Substitutions in an antibody against bacteriophage HK97 gp10

The starting design was an antibody Fv aimed at gp10, a tail component of bacteriophage HK97. It had no well-defined modelled position on the target. Every structure and outcome here was computed, and none has been confirmed by experiment.

Target: MTDCAKVFETALAAGNAALEAAKPTPMTVVGGGERYFVSEGACGFAWVAFKGNTKFGRWAKKVGVARAAYPTGMQYWVSQGGQSVDRKEAFARAFAAVLNSNGIEAYANYRMD

Starting design: VH: QVQLVQSGAEVKKPGSSVKVSCKASGGTFKSYDISWVRQAPGQGLEWMGWIFIFDGMTNYAQKFQGRVIITADESSNTAYMELNSLKSEDTAVYYCAKWEAVDDDDDPSDVSEVREIWGQGTMVTVSS VL: DIVLTQTPLSLPVSLGDQASISCRSSQSLSSSYGINFLHWYLQKPGQSPKLLIYKASDRASGVPDRFSGSGSGTDFTLKISRVEAEDLGVYFCSQSLNFPSITFGAGTKLELK

Computed backbone of the complex, before any changes:
Amino acid sequence: MTDCAKVFETALAAGNAALEAAKPTPMTVVGGGERYFVSEGACGFAWVAFKGNTKFGRWAKKVGVARAAYPTGMQYWVSQGGQSVDRKEAFARAFAAVLNSNGIEAYANYRMD
Amino acid sequence: QVQLVQSGAEVKKPGSSVKVSCKASGGTFKSYDISWVRQAPGQGLEWMGWIFIFDGMTNYAQKFQGRVIITADESSNTAYMELNSLKSEDTAVYYCAKWEAVDDDDDPSDVSEVREIWGQGTMVTVSS
Amino acid sequence: DIVLTQTPLSLPVSLGDQASISCRSSQSLSSSYGINFLHWYLQKPGQSPKLLIYKASDRASGVPDRFSGSGSGTDFTLKISRVEAEDLGVYFCSQSLNFPSITFGAGTKLELK
Repeated sequence: MTDCAKVFETALAAGNAALEAAKPTPMTVVGGGERYFVSEGACGFAWVAFKGNTKFGRWAKKVGVARAAYPTGMQYWVSQGGQSVDRKEAFARAFAAVLNSNGIEAYANYRMD
Repeated sequence: QVQLVQSGAEVKKPGSSVKVSCKASGGTFKSYDISWVRQAPGQGLEWMGWIFIFDGMTNYAQKFQGRVIITADESSNTAYMELNSLKSEDTAVYYCAKWEAVDDDDDPSDVSEVREIWGQGTMVTVSS
Repeated sequence: DIVLTQTPLSLPVSLGDQASISCRSSQSLSSSYGINFLHWYLQKPGQSPKLLIYKASDRASGVPDRFSGSGSGTDFTLKISRVEAEDLGVYFCSQSLNFPSITFGAGTKLELK
């Protein structure tokens, strides 16, 4: 197993553990005169950004586990956690923390939608 | 090199739907991300949304949220954009496009060469 | 969404003139890495847009050096030192700060007097 593959698998494991442990902030949404309780909280996206011009970045692009941003940078988009932005952010933060602890500069990002 | 070829022009009535196809070639389709951009006659460009083929993840512009559905079919290397509840203001040329960053393996700077691939466009006319 | 405001919307010129087009963003387009996610396109009638400048100042492959881009943060400029007939058309700025989300300016029509 390559060093990059080992780091990626460790980051995935940390991300999944954080996602499962997450406690989303519940919300109530009003639409069409009805009230809806959403226990998983707001919908959104999360991703981990990291440099593409690095050993890890080139590896991730080559094997297809992440995609290029434009015009630079790599992104691992969190597909786990359903629509919950709180769970996805928890995943992204834990994933990024593993990358950073292995010397790979990485940032967790999220956006409500 | 990546190429994007779109389906032909369509004439639609208000309230109906249109589904435009975008066939990709010249690479590994599963690794693609495809955007959809439209341009009304004499107007500017509007990004509508995007799909990452690998896992089917989509992202839609707020203006089109709830009316646009972007999908892909790996067996035919084709992405689709469906726009529902058509109005006359939806008359436009619809493009699929791919913004591609190409790393320079001989120059390890943080700057990558870029390439943009556009389909030829699909005119959709909405009239009663 | 990030709003891009182009000025002017119409720019009448004579061939050989210098042309200057401004793009102002509602938010900074500079990343923590110092990269400006602002790009310039030319669209000729009946054609799809063609990239001229990316990252505010980098010319795309095959673009003549009479095209130059400058600016950072929220204010950006495209200059053409000597307008040629092939330069006529509509110029758009675009931003990709939160790719894949992209927004475009309204365009500047470069046309003969």

Residues are numbered sequentially along each chain. Each mutant was made from the best design so far, called the parent.

Heavy-chain W50M + light-chain S32N was predicted to destabilize the complex. The first substitution replaced a large CDR-H2 ring with a flexible side chain, and the second put an amide in CDR-L1. Neither parent nor mutant had a reliable pose, so contacts could not explain the decline.

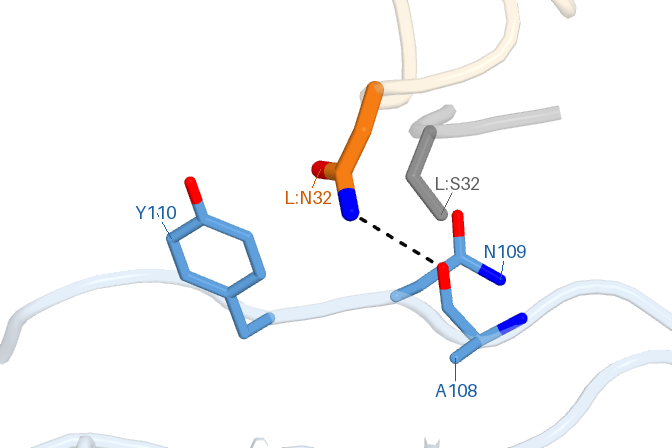
Light-chain S32N near target A108, N109 and Y110, with the parent laid onto the mutant's pose, the old side chain gray, the new one orange and target residues blue. These views use one predicted model apiece and draw its polar contacts as dashes; the discussion ignores those that don't recur across predictions.

With heavy-chain W99L + E100V, predicted affinity slipped. CDR-H3 lost an aromatic ring and a negative charge in favor of two aliphatic side chains. The added aliphatic surface gave the antibody no definite place to sit.

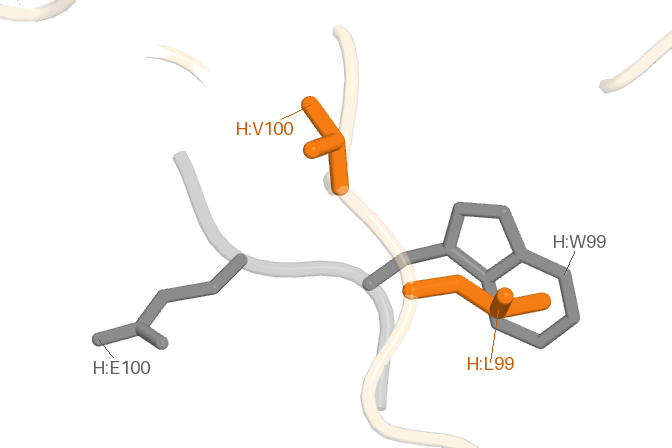
Heavy-chain W99L + E100V, with the parent laid onto the mutant's pose and no target residue near enough to draw.

Heavy-chain T58V + D103G + E116L + light-chain F99Y came out behind the parent in computed affinity. This mutant removed a hydroxyl from CDR-H2 and two acids from CDR-H3, and added a hydroxyl to CDR-L3. Its placement remained uncertain, leaving the cause unknown.

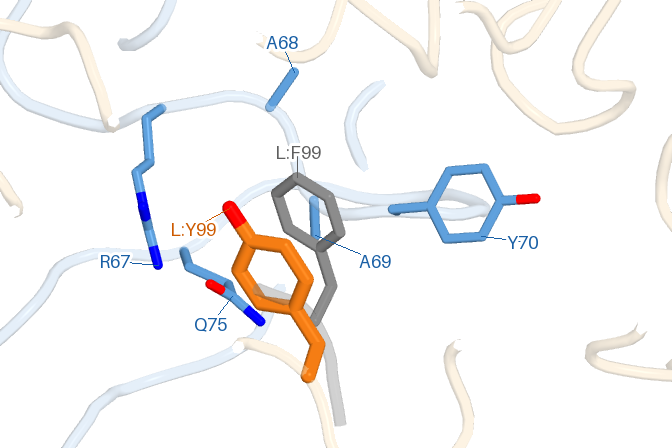
Light-chain F99Y with target R67, A68, A69, Y70 and Q75.

With light-chain S96R + F99L, the target was expected to be held more weakly. CDR-L3 gained a long, positively charged side chain and lost a ring, again without trustworthy contacts to interpret.

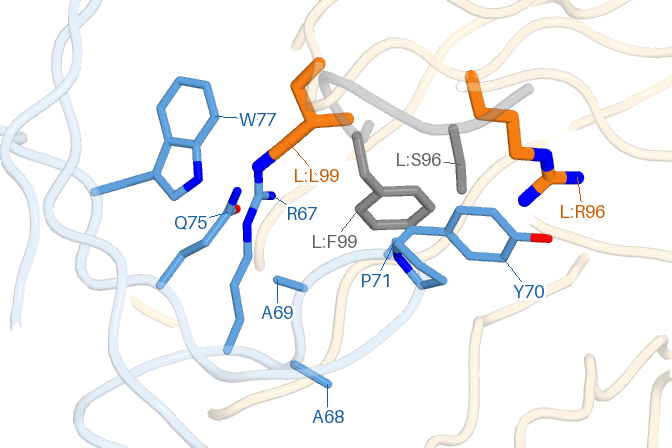
Light-chain S96R + F99L with target R67, Y70, P71, Q75 and their neighbors.

The mutant carrying heavy-chain M57N + D110Y + S112V was predicted to bind worse. It made CDR-H2 more polar and CDR-H3 more hydrophobic, but still found no settled pose. The starting design remained the parent.

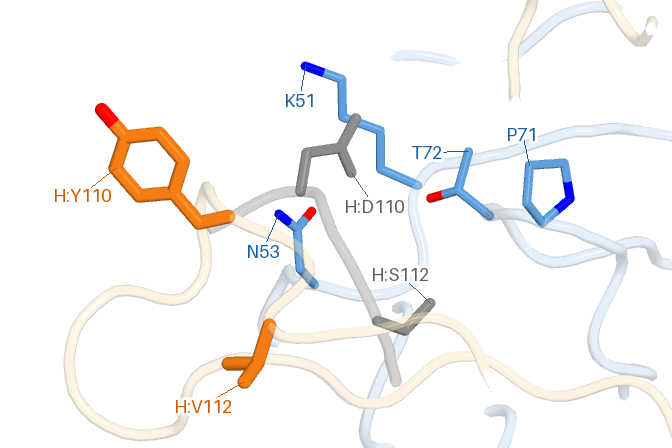
Heavy-chain D110Y + S112V with target K51, N53, P71 and T72.

Heavy-chain D110R + light-chain S32N + Y33F + I35V made predicted binding far stronger and became the parent. A well-defined pose appeared, with CDR-L1 against the target's strands. Light-chain N32 lay against target Y107 and hydrogen-bonded to N109. Light-chain F33 rested on target A49, F50, K51, E105 and Y107, while light-chain V35 only grazed target T72. Heavy-chain R110 reversed a charge in the acidic CDR-H3 but made no lasting contact, so any contribution was probably indirect.

The chemistry looked suitable: asparagine reaches farther than serine for a hydrogen bond, and a phenyl ring can cover both aromatic neighbors and the carbon stems of charged residues. Still, the gain belonged to the set, and S32N had already appeared in a losing mutant.

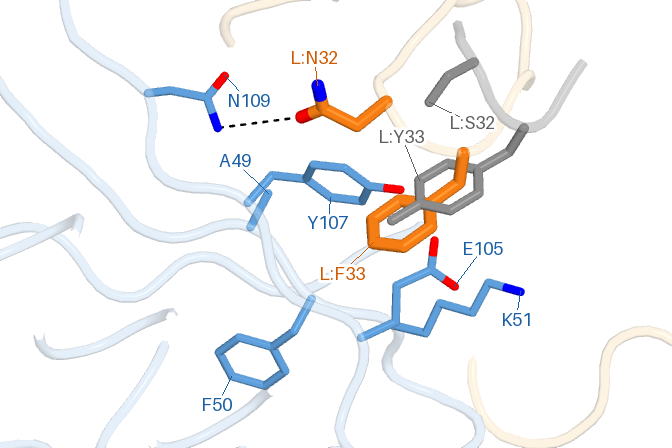
Light-chain S32N + Y33F with target A49, F50, K51, E105, Y107 and N109.

Heavy-chain D105R + D107Y + light-chain F33M + F99L greatly destabilized the modelled complex, which lost its defined pose. The two aspartates had only brushed target N53. Light-chain F33 had covered the strand patch, and light-chain F99 had lain against target A69 and Y70, with a backbone hydrogen bond to Q75. Losing two flat contact surfaces was a plausible cause, although the CDR-H3 charge changes could also have mattered.

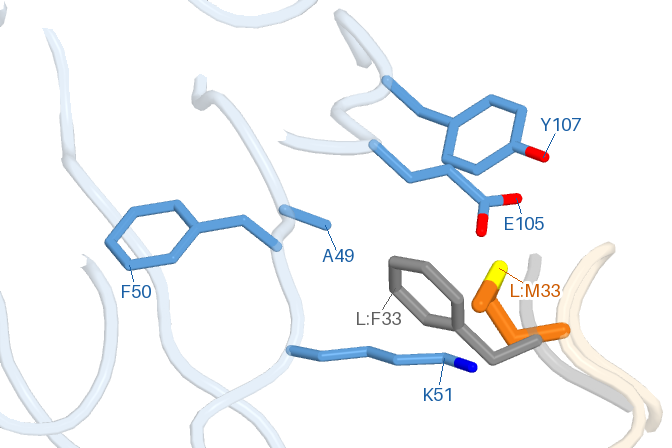
Light-chain F33M laid onto the parent's pose, with target A49, F50, K51, E105 and Y107.

With heavy-chain A101L + R115P + light-chain F99L + P100M, predicted affinity fell steeply and the placement became uncertain. Heavy-chain A101 had sat against target P71, where leucine may have been too bulky. Heavy-chain R115 had lightly touched target Y70, and light-chain P100 had grazed target R67 and W77. Besides removing the light-chain F99 ring, the mutant added one proline and removed another, which could have reshaped both CDR3 loops.

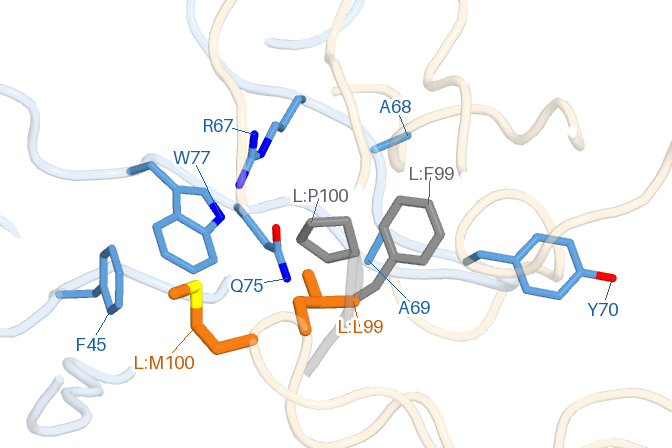
Light-chain F99L + P100M laid onto the parent's pose, with target R67, A69, Y70, Q75, W77 and nearby residues.

Light-chain F33Y + F37S came out far behind the parent in computed affinity, with no dependable pose. Light-chain F37 had covered target Y70, P71 and T72, and a small polar serine could replace little of that surface. F33Y simultaneously brought a hydroxyl to the strand patch, so the two effects could not be separated.

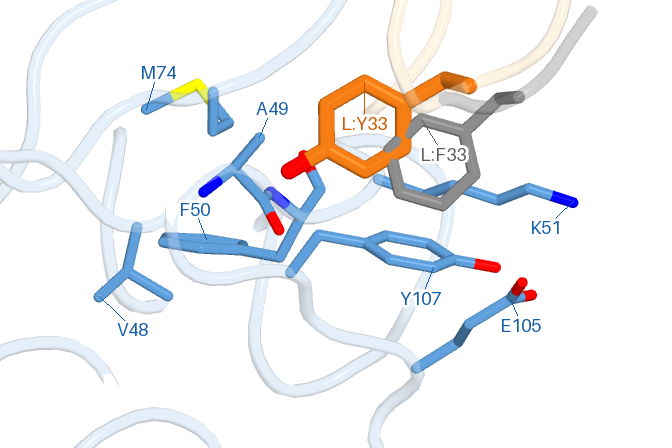
Light-chain F33Y laid onto the parent's pose, with target A49, F50, K51, E105, Y107 and nearby residues.

With light-chain S96Y + N98T, the target was expected to be held much more weakly, and the pose was lost. Light-chain S96 had hydrogen-bonded to the backbone of target Y70, whereas light-chain N98 had only skimmed target W47 and R111. A serine so close to the target's main chain probably left little room for tyrosine.

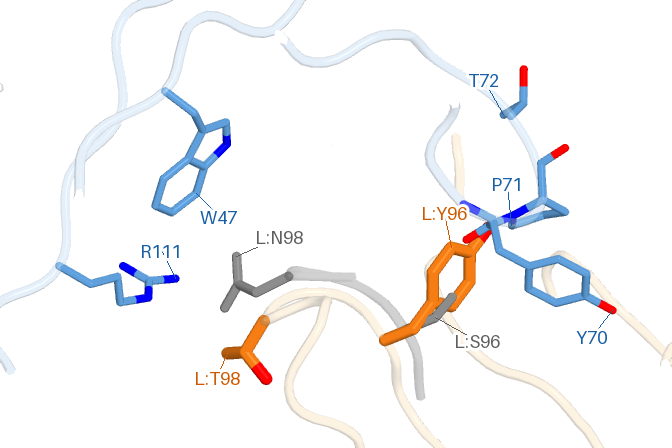
Light-chain S96Y + N98T laid onto the parent's pose, with target W47, Y70, P71, T72 and R111.

The mutant with heavy-chain D105G + V114D + light-chain Y54W + P100F was predicted to bind far worse and had no secure placement. Heavy-chain V114 had rested on target Y70, and light-chain framework residue Y54 on target P71. A charge beside the first ring or extra bulk beside the second could have spoiled the fit. The other two positions had made only marginal contacts, though glycine and the loss of proline could each loosen a loop.

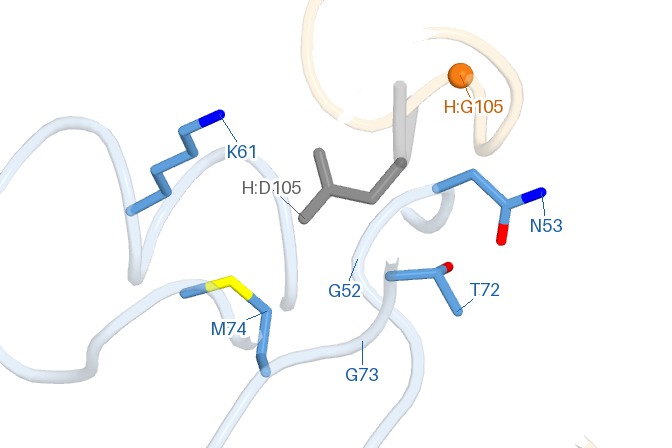
Heavy-chain D105G with target G52, N53, K61, T72, G73 and M74.

Heavy-chain W99I + E116Y + light-chain F33Y made predicted binding far weaker, leaving the pose unresolved. Target Y70 had been held by packing from heavy-chain W99 and a hydrogen bond from heavy-chain E116. Replacing both partners may have undone its site, while the hydroxyl again altered light-chain position 33.

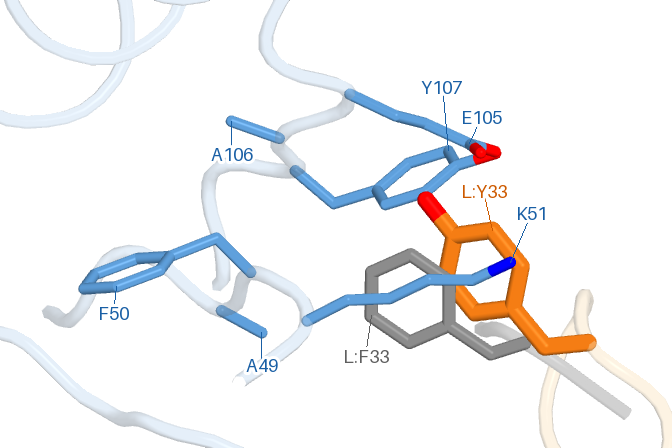
Light-chain F33Y laid onto the parent's pose, with target A49, F50, K51, E105, A106 and Y107.

Heavy-chain W99P + D104T + P108E + light-chain P100F strongly destabilized the modelled complex, and no clear pose survived. Heavy-chain D104 had lacked a persistent contact, but heavy-chain P108 had lain against target N53. The mutant took the tryptophan away from target Y70 and changed proline at three positions, so both packing and loop shape may have suffered.

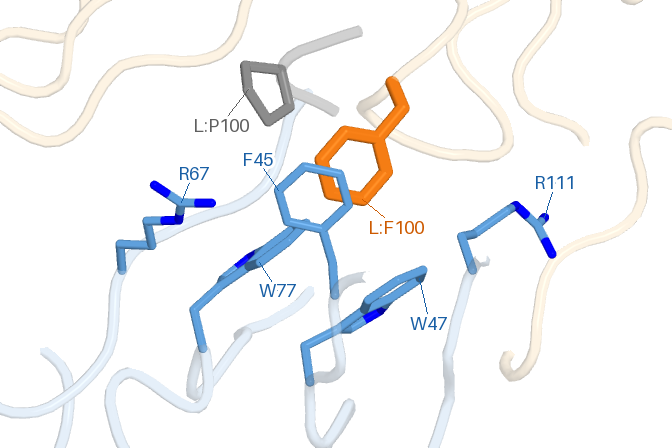
Light-chain P100F laid onto the parent's pose, with target F45, W47, R67, W77 and R111.

With light-chain F33Y + V35I, predicted affinity declined, although the pose held. Light-chain Y33 hydrogen-bonded to the backbone of target F50 and still lay against K51, E105 and Y107, but lost the packing on A49 and F50. Light-chain I35 made fuller contact with target T72. Heavy-chain N59 gained a hydrogen bond to target R111, and light-chain N98 settled against target W47.

These additions brought no net benefit, perhaps because burying a hydroxyl and losing packing cost more than they repaid. This mutant also differed from the start only by heavy-chain D110R and light-chain S32N, so that pair was enough for a defined pose. Tyrosine at light-chain 33 was compatible with it, suggesting that the accompanying substitutions had contributed to the earlier collapses.

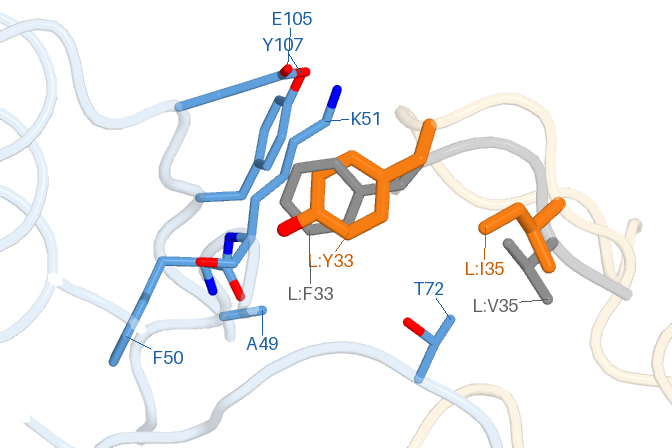
Light-chain F33Y + V35I with target A49, F50, K51, T72, E105 and Y107.

Heavy-chain I53V + light-chain F37I came out ahead in computed affinity and became the parent. Heavy-chain position 53 had no consistent target contact before or after. Light-chain I37 kept the contact with target P71 but gave up Y70 and T72. Meanwhile heavy-chain V114 reached target P71, and light-chain N98 packed against target W47. Isoleucine may have let the neighboring loops close in while keeping a hydrophobic surface that serine lacked, though I53V could have shared the credit.

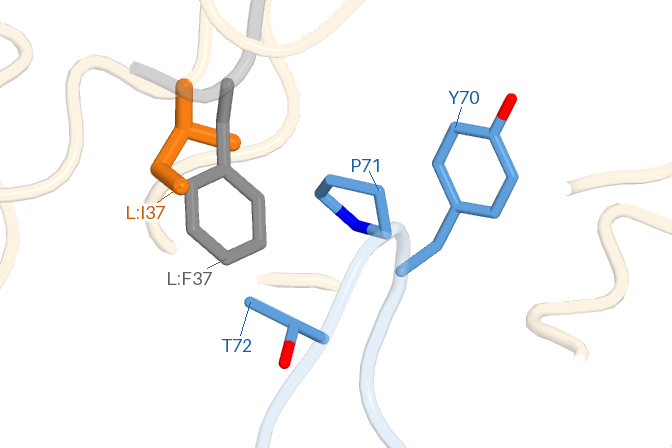
Light-chain F37I with target Y70, P71 and T72.

With heavy-chain E113Y + light-chain S30L + S31N, the target was expected to be held more tightly, and all three were kept. None of these positions had made a sustained contact, and afterward only light-chain N31 grazed target T72. However, the unchanged heavy-chain D103 gained a hydrogen bond to that threonine. An adjustment of the loops was a possible explanation, but the contacts did not show which substitution mattered.

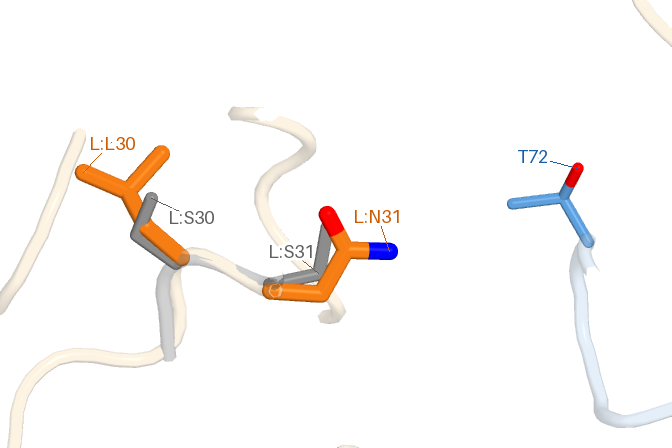
Light-chain S30L + S31N with target T72.

This mutant was the best overall, with a well-defined interface and far stronger predicted binding than the start. It carried heavy-chain I53V + D110R + E113Y and light-chain S30L + S31N + S32N + Y33F + I35V + F37I.

Final design: VH: QVQLVQSGAEVKKPGSSVKVSCKASGGTFKSYDISWVRQAPGQGLEWMGWIFVFDGMTNYAQKFQGRVIITADESSNTAYMELNSLKSEDTAVYYCAKWEAVDDDDDPSRVSYVREIWGQGTMVTVSS VL: DIVLTQTPLSLPVSLGDQASISCRSSQSLLNNFGVNILHWYLQKPGQSPKLLIYKASDRASGVPDRFSGSGSGTDFTLKISRVEAEDLGVYFCSQSLNFPSITFGAGTKLELK

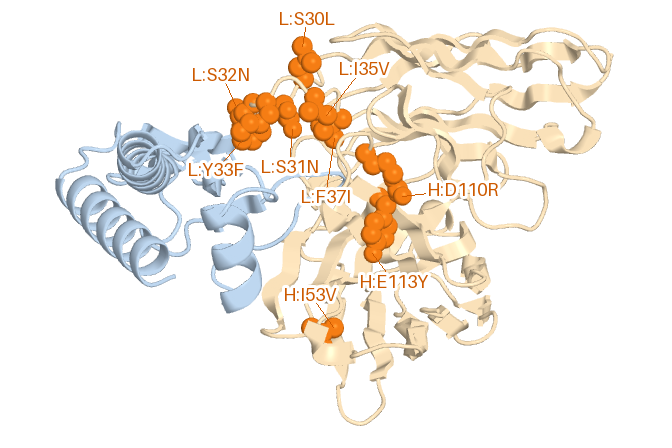
The final complex, with the target pale blue, the antibody pale orange and side chains that differ from the start as orange spheres.

The predictions favored a binder that enclosed the target's Y70 and P71 loop with closely fitting, largely hydrophobic side chains. Heavy-chain W99, A101 and V114 and light-chain I37, H39, Y54, K55 and F99 supplied that packing, while a small serine at light-chain 96 bonded to the loop's backbone. On the target's strands, they favored phenylalanine at light-chain 33 and asparagine at light-chain 32, with light-chain N98 against target W47. Heavy-chain W50 and F52 laid aromatic surfaces against target R67. Two heavy-chain acids completed the interface, D103 hydrogen-bonding to target T72 and D105 forming a salt bridge with target R58.

The predictions disfavored combinations that removed the rings at heavy-chain 99 or light-chain 33 and 99, enlarged heavy-chain A101 or light-chain S96, put a charge at heavy-chain 114 or serine at light-chain 37, or changed CDR3 prolines. Because no substitution was tested alone, each of these preferences remained an inference.